The target was a bacterial DUF86 domain-containing protein.

Target sequence: MSKRNTKVLLNDIIFSIENIFSYTKNYDFLAFKNDRKTVDAVIRNLEIIGEASNKISADIKNDSEHIPWKQTV

Starting nanobody (numbered sequentially along the chain, as is the target): EVQLVESGGGLVQPGGSLRLSCAASGSSFIALYTAWYRQAPGKGRELVAGITDDDDIRYADSVKGRFTISRDNAKNTLYLQMNSLRPEDTAVYYCAFLVILKSDSRIYLYWGQGTLVTVSS

Here is the predicted structure of the unmutated complex.
Amino acid sequence: MSKRNTKVLLNDIIFSIENIFSYTKNYDFLAFKNDRKTVDAVIRNLEIIGEASNKISADIKNDSEHIPWKQTV
Amino acid sequence: EVQLVESGGGLVQPGGSLRLSCAASGSSFIALYTAWYRQAPGKGRELVAGITDDDDIRYADSVKGRFTISRDNAKNTLYLQMNSLRPEDTAVYYCAFLVILKSDSRIYLYWGQGTLVTVSS
């Protein structure tokens, strides 16, 4: 596994975090809950974070120099 | 469990400087990404500056040239040097650590409770 792939995955996580803040910056909870399109966009970004975290975990587990991982974010 | 404690906020005049610190304690971890965010009253939380474990640094356009992020890995401490402060920099500043916890090998995002920076005459 290459360190370049891990860096790409980390950047996906960072970008998805920034998307969530951008999508929610002008919402209170009730307004957010009632905007299905924005809720779906936030959920998609949470899924990207989770998937990228799983891939980083798997990559690290296959490298004996790194701490073993079990996925969750 | 990781705890983040910000310090260094305060009241300062426009053009002034402050240095923020964020000290991490608790469970053993590897930091993948550490960043400063800020939230002004009535606004969303926004990225100010971030640094990856391989020293890839990014800044918000509004603070480039004025703010400098740095870290001390031996002390698990993140810093933000803020120069040429402006009234629009007034906000609560939060540090965030995206980490791998060594105890369960999972990725977590931790936040501090924030430190208030007020830039006013």

All structures and effects on binding described here were computational predictions, and none was measured.

The first candidate carried Leu32→Phe in CDR1 of the binder, and its predicted binding was worse than that of the starting design. Leu32 had rested against target Leu10, whereas with phenylalanine the complex could not be modelled reliably. The rigid ring may have fitted poorly in a space suited to a smaller aliphatic side chain. The starting design remained the current lead.

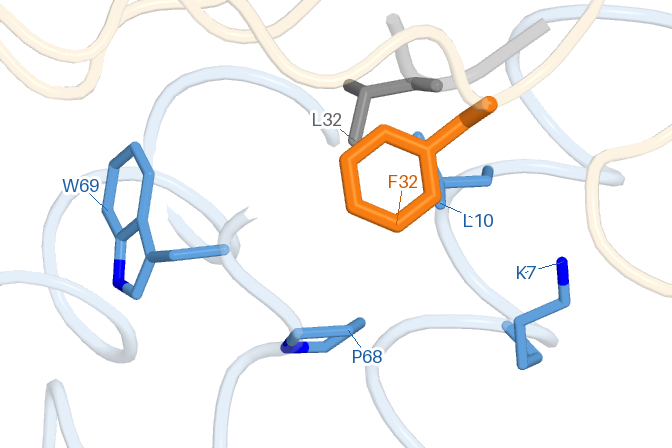
Leu32→Phe near target Lys7, Leu10, Pro68 and Trp69, with the old side chain in gray, the new one in orange and target residues in blue. Dashes in these pictures mark polar contacts in a single prediction; the text follows the consensus of the predictions, so the two can differ.

The CDR1 variant Ser28→Thr was assessed next, and its computed binding was stronger than that of the current lead. Ser28 had made no consistent contact, but Thr28 lay against target Gln71, and binder Ile30 and Lys102 both gained contact with target Trp69. Threonine retains the hydroxyl and adds a methyl group, which may have helped seat CDR1 along the target's C-terminal loop. This candidate became the current lead.

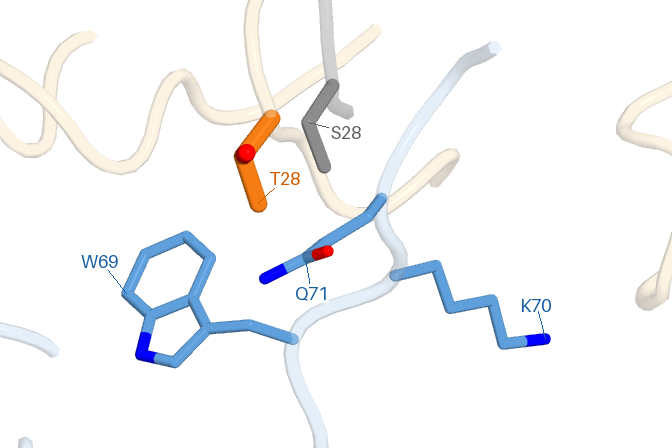
Ser28→Thr with target Trp69, Lys70 and Gln71.

With the current lead as the baseline, Asp54→Trp in CDR2 lowered predicted affinity sharply. Asp54 had formed a salt bridge with target Lys7, and the tryptophan variant yielded no dependable binding geometry. Loss of the negative charge beside that lysine was a likely cause, perhaps compounded by the bulk of the indole. The replacement was discarded.

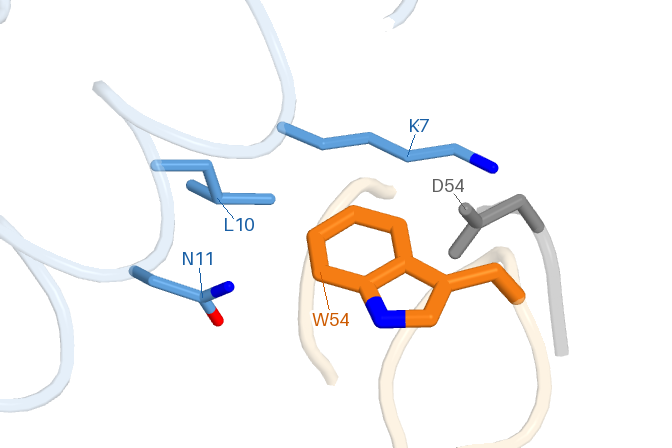
Asp54→Trp with target Lys7, Leu10 and Asn11.

Against the current lead, the CDR3 variant Lys102→Glu roughly tied on predicted affinity. Lys102 had leaned on target Trp69, while glutamate found no stable partner. Since both the charge reversal and the lost contact were tolerated, this position appeared to contribute little. Lysine was retained.

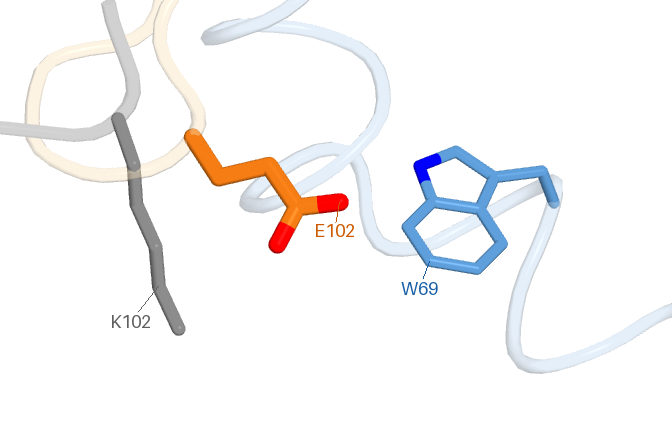
Lys102→Glu beside target Trp69.

For Gly26→Ala in CDR1 combined with Leu101→Ile in CDR3, the computed verdict was worsened binding. The backbone of Gly26 had hydrogen-bonded to target Thr72, and Leu101 had only grazed target Trp69. Neither new residue held a lasting contact. Alanine may have restricted a backbone conformation available to glycine, but the two effects could not be separated, and neither replacement was kept.

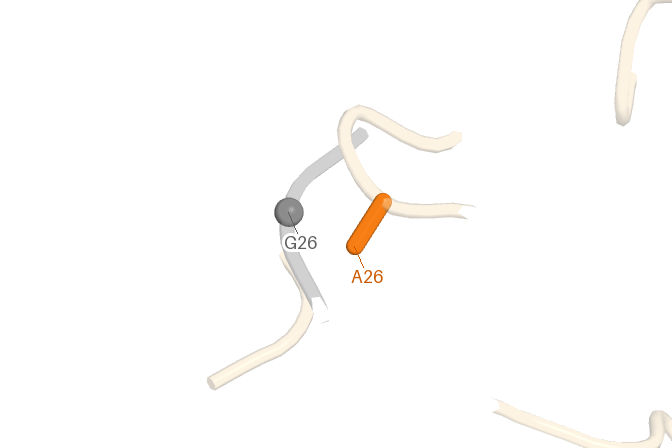
Gly26→Ala, with the old binder laid onto the new pose and no target residue close enough to be drawn.

As for Asp56→Ser in CDR2, the binder was predicted to bind far worse. Like Asp54, Asp56 had been salt-bridged to target Lys7, and with serine no convincing complex emerged. Because serine is small and polar, crowding was an unlikely explanation, which pointed to the missing carboxylate. The current lead was unchanged.

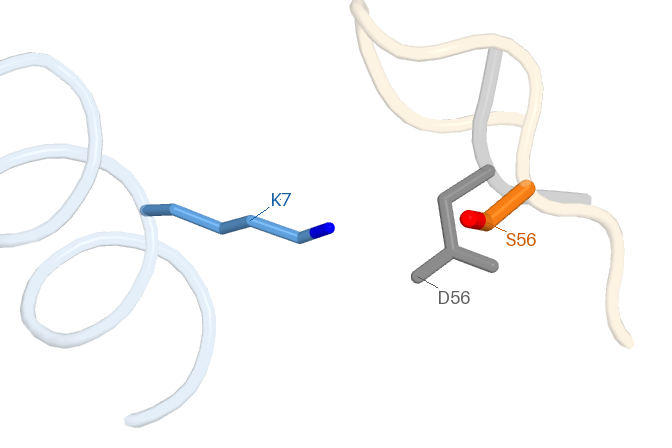
Asp56→Ser beside target Lys7.

Under Thr52→Tyr, also in CDR2, modelled binding was better. Thr52 had touched only target Leu10, whereas Tyr52 extended across Lys7, Leu10, Asn11 and Ile14 and hydrogen-bonded to Asn11. Binder Arg58 also gained packing against target Phe15 and a salt bridge with Glu18, although binder Leu47 lost its contact with Glu18. A broad ring bearing a hydroxyl apparently suited this partly nonpolar, partly polar helix face. The candidate was adopted as the current lead.

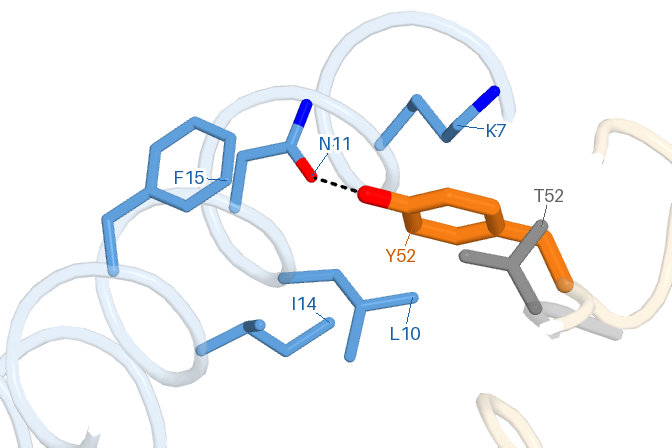
Thr52→Tyr with target Lys7, Leu10, Asn11, Ile14 and Phe15.

The next variant assessed was Leu109→Met in CDR3, whose predicted binding was on par with that of the current lead. Leu109 had scarcely reached target Ile17. The longer, more flexible methionine packed against it, and binder Leu98 picked up target Ile14. These added contacts brought no evident benefit, and leucine was kept.

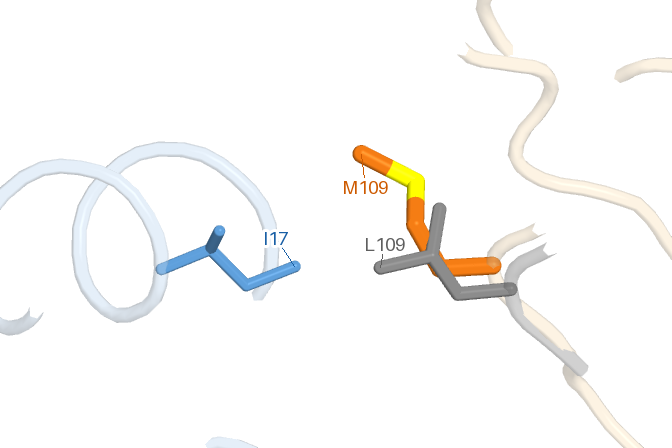
Leu109→Met beside target Ile17.

Relative to the current lead, Asp54→Tyr in CDR2 reduced computed affinity. Tyr54 lay against target Lys7 but could not reproduce the aspartate's salt bridge, and binder Tyr52 lost its own contact with that lysine. Together with the tryptophan result, this suggested that aromatic surface was a poor substitute for negative charge here. Asp54 stayed in place.

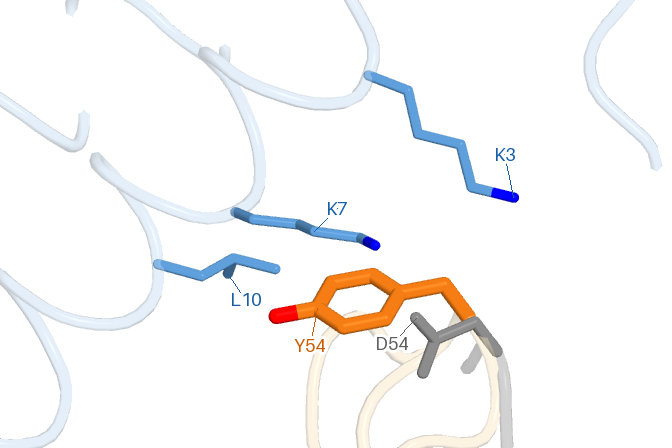
Asp54→Tyr with target Lys3, Lys7 and Leu10.

Compared with the current lead, the CDR1 variant Tyr33→Gly lost heavily on predicted affinity. Tyr33 had covered target Ile14, and without it the binder could not be placed with confidence. Removing the side chain probably left a gap over this hydrophobic residue, and glycine may also have loosened the loop. The candidate was set aside.

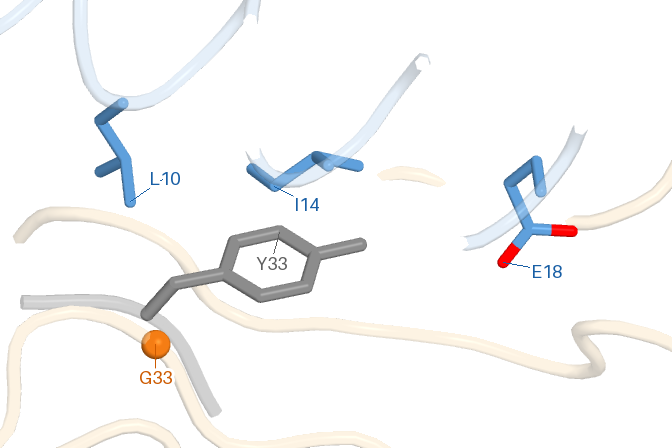
Tyr33→Gly with target Leu10, Ile14 and Glu18.

The computed verdict on Ser105→Tyr in CDR3 was improved binding. Ser105 had made a backbone hydrogen bond to target Ser57 and touched Lys61. Tyr105 preserved both interactions and also reached target Ile60, Ser64 and Trp69. The ring presumably covered nonpolar surface between the helix and the following loop that serine was too short to reach. This candidate became the current lead.

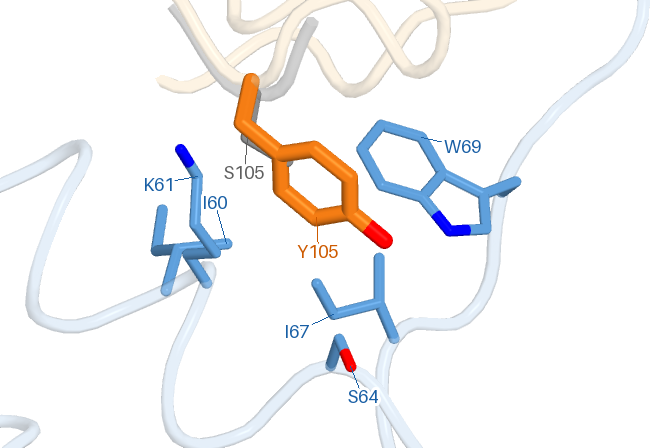
Ser105→Tyr with target Ile60, Lys61, Ser64, Ile67 and Trp69.

With Ile100→Leu in CDR3, the binder was expected to bind about as well as before. Both isomers nestled against target Ile60 and Trp69, suggesting that this site accepted either branching pattern in a hydrophobic side chain of this size. A new hydrogen bond between binder framework Asn73 and target Lys70 brought no clear advantage. Isoleucine was retained.

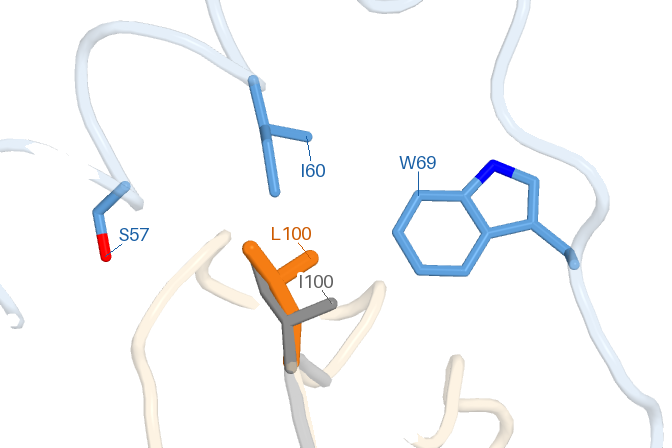
Ile100→Leu with target Ser57, Ile60 and Trp69.

Under Tyr105→Asn in CDR3, predicted binding was worse. Asparagine kept the backbone hydrogen bond to target Ser57 and the contact with Ile60, but gave up the tyrosine's packing against Lys61, Ser64 and Trp69. The advantage of tyrosine therefore seemed to lie in the reach and surface of its side chain, which a short amide could not match. Tyr105 was kept.

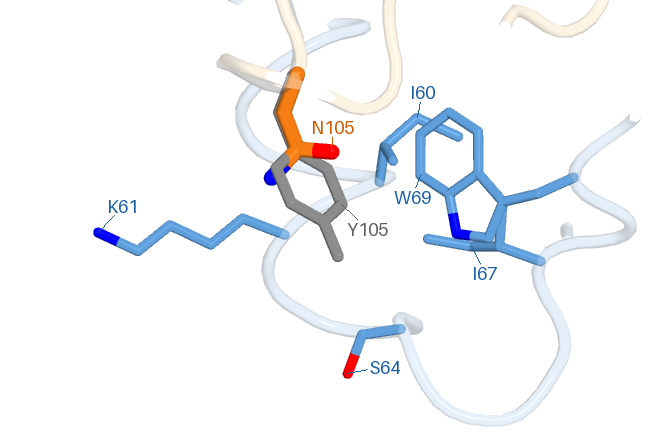
Tyr105→Asn with target Ile60, Lys61, Ser64, Ile67 and Trp69.

Assessment of Ile107→Gln in CDR3 gave a computed affinity far weaker than that of the current lead. Ile107 had packed against target Ser53 and Ile56. Glutamine still touched Ser53, hydrogen-bonded to it and made a backbone hydrogen bond to Ser57, but the Ile56 contact disappeared, as did that between binder Leu98 and target Ile13. The new polar interactions apparently failed to compensate for the lost hydrophobic packing, and the replacement was dropped.

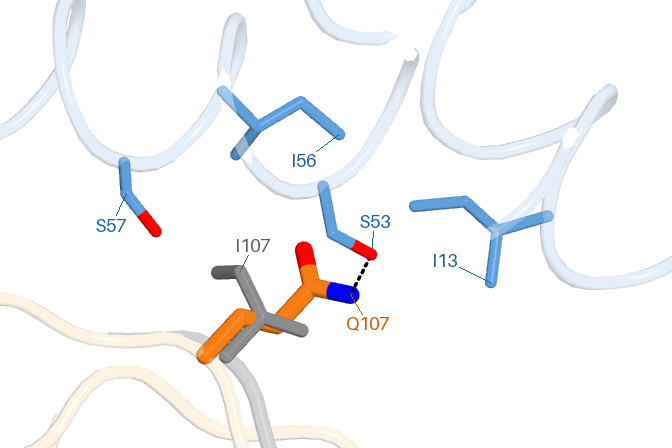
Ile107→Gln with target Ile13, Ser53, Ile56 and Ser57.

Taking the current lead as the baseline, Asp54→Met together with Asp56→Lys in CDR2 greatly lowered predicted affinity. The salt bridges to target Lys7 vanished, and neither new residue engaged the target consistently. Binder Tyr52 also lost its contacts with Lys7 and Asn11, including the hydrogen bond. Lys56 may have repelled Lys7, although the individual contributions were not resolved. The result agreed with the earlier single replacements, and both aspartates were retained.

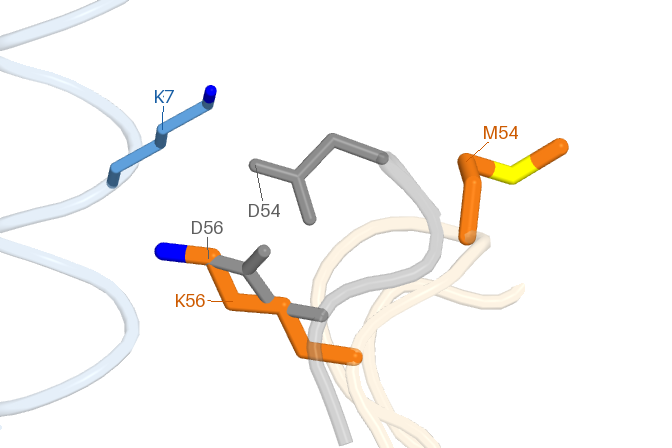
Asp54→Met and Asp56→Lys beside target Lys7.

Against the current lead, the CDR1 variant Ile30→Met came out about even in modelled affinity. Ile30 had rested on target Trp69, whereas methionine made no persistent contact. The isoleucine's contact thus seemed to be worth little, and the current lead stood.

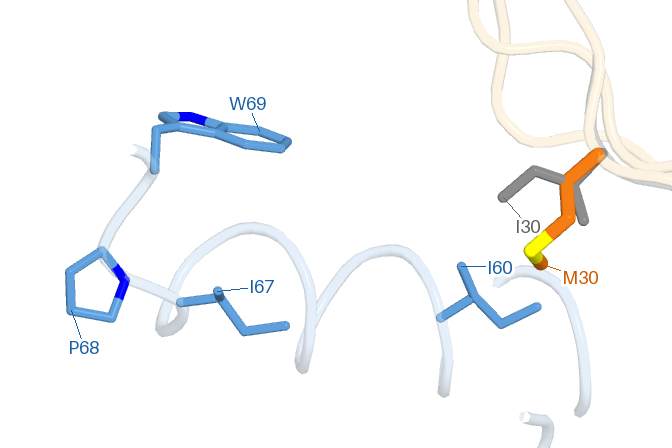
Ile30→Met with target Ile60, Ile67, Pro68 and Trp69.

For Arg58→Tyr in CDR2, the predicted verdict was worsened binding. Arg58 had lain against target Phe15 and formed a salt bridge with Glu18, and tyrosine did neither. Binder Tyr37 lost its packing against Glu18, and Leu98 its contact with target Leu10, while binder Leu47 and Asp56 gained packing against Glu18 and Lys7, respectively. Arginine's length and positive charge probably suited these adjacent aromatic and acidic residues, and it was kept.

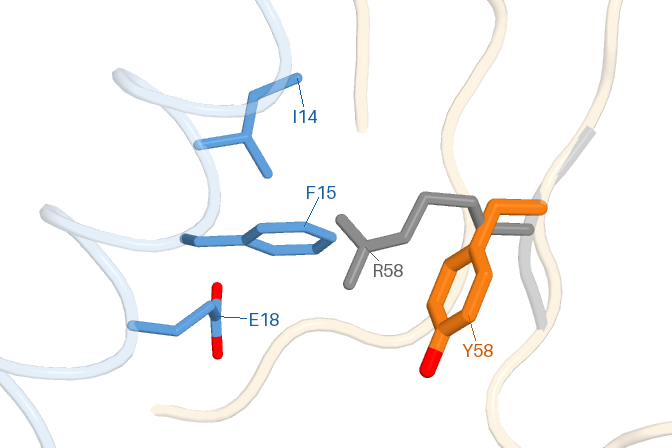
Arg58→Tyr with target Ile14, Phe15 and Glu18.

As for the CDR1 pair Phe29→Leu and Ile30→Tyr, the binder was predicted to bind better. Phe29 had only brushed target Trp69, whereas Leu29 packed against Thr72 and formed a main-chain hydrogen bond with the backbone of Lys70. Tyr30 extended the isoleucine's contact with Trp69 to Ile67 and Pro68, and binder Thr28 gained a hydrogen bond to target Gln71. CDR1 appeared to fit the C-terminal loop more closely, although neither replacement could be credited alone. Both were carried into the current lead.

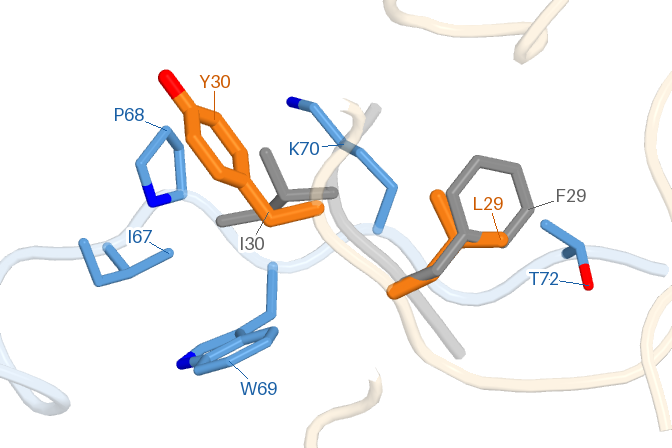
Phe29→Leu and Ile30→Tyr with target Ile67, Pro68, Trp69, Lys70 and Thr72.

Under the CDR3 reversion Tyr105→Ser, computed binding was worse. In the current lead, Tyr105 had packed against target Lys61, Ser64 and Trp69 and hydrogen-bonded to Ser64. Serine retained only the Lys61 contact and the backbone hydrogen bond to Ser57. As with asparagine, a small polar residue seemed unable to cover this site, so tyrosine was kept.

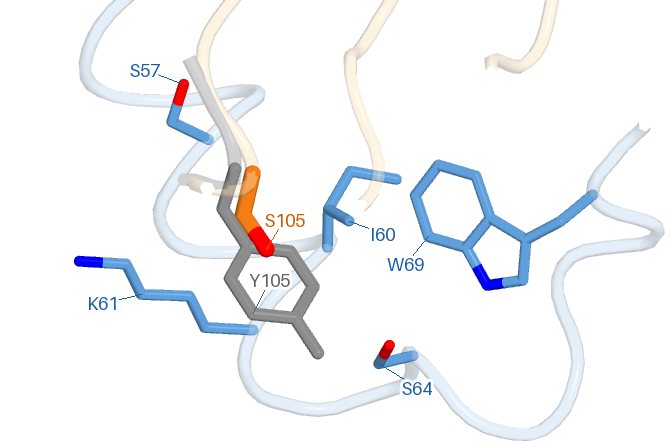
Tyr105→Ser with target Ser57, Ile60, Lys61, Ser64 and Trp69.

The best design overall combined Ser28→Thr, Phe29→Leu, Ile30→Tyr, Thr52→Tyr and Ser105→Tyr. Its interface was modelled with confidence, and its predicted binding was far better than that of the starting nanobody.

Final sequence: EVQLVESGGGLVQPGGSLRLSCAASGSTLYALYTAWYRQAPGKGRELVAGIYDDDDIRYADSVKGRFTISRDNAKNTLYLQMNSLRPEDTAVYYCAFLVILKSDYRIYLYWGQGTLVTVSS

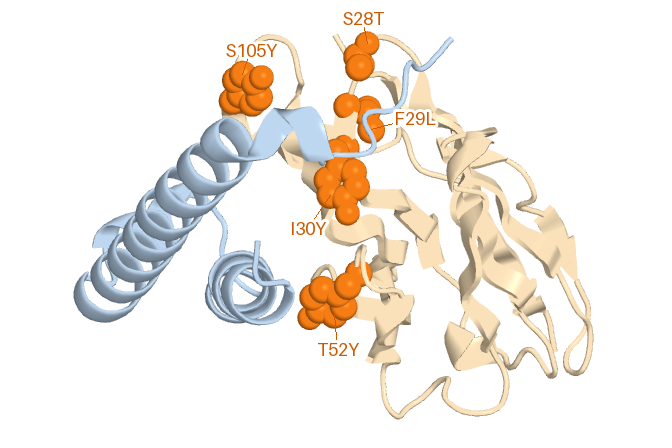
The whole final complex, with the target in pale blue, the binder in pale orange and the side chains that differ from the start as orange spheres.

Along the target's N-terminal helix, the predictions favored complementary charges flanking a well-covered hydrophobic face. Target Lys7 called for the acidic side chains of binder Asp54 and Asp56, and target Phe15 and Glu18 for the long, basic Arg58. Between them, binder Leu32, Tyr33 and Tyr52 covered target Leu10 and Ile14, with Tyr52 also hydrogen-bonding to Asn11. Binder framework residues Tyr37, Arg45 and Trp111 met target Phe21, and Leu98 in CDR3 met Leu10 and Ile13, but these positions were not varied.

Elsewhere, the predictions favored a hydrophobic residue at binder position 107 against target Ile56, isoleucine or leucine at 100 against Ile60 and Trp69, and tyrosine at 105 across Lys61, Ser64 and Trp69. The target's C-terminal loop, from Ile67 to Thr72, was best matched by binder Thr28 and the Leu29 and Tyr30 pair, supported by backbone hydrogen bonds from CDR1. The replacements tried at 102 and 109 made little difference.

The changes to avoid, on these predictions, were removing either negative charge near target Lys7 or the arginine near Glu18, enlarging binder Leu32 to phenylalanine, shrinking Tyr33 or Tyr105, combining Ala26 with Ile101, and trading the hydrophobic packing of Ile107 for hydrogen bonds.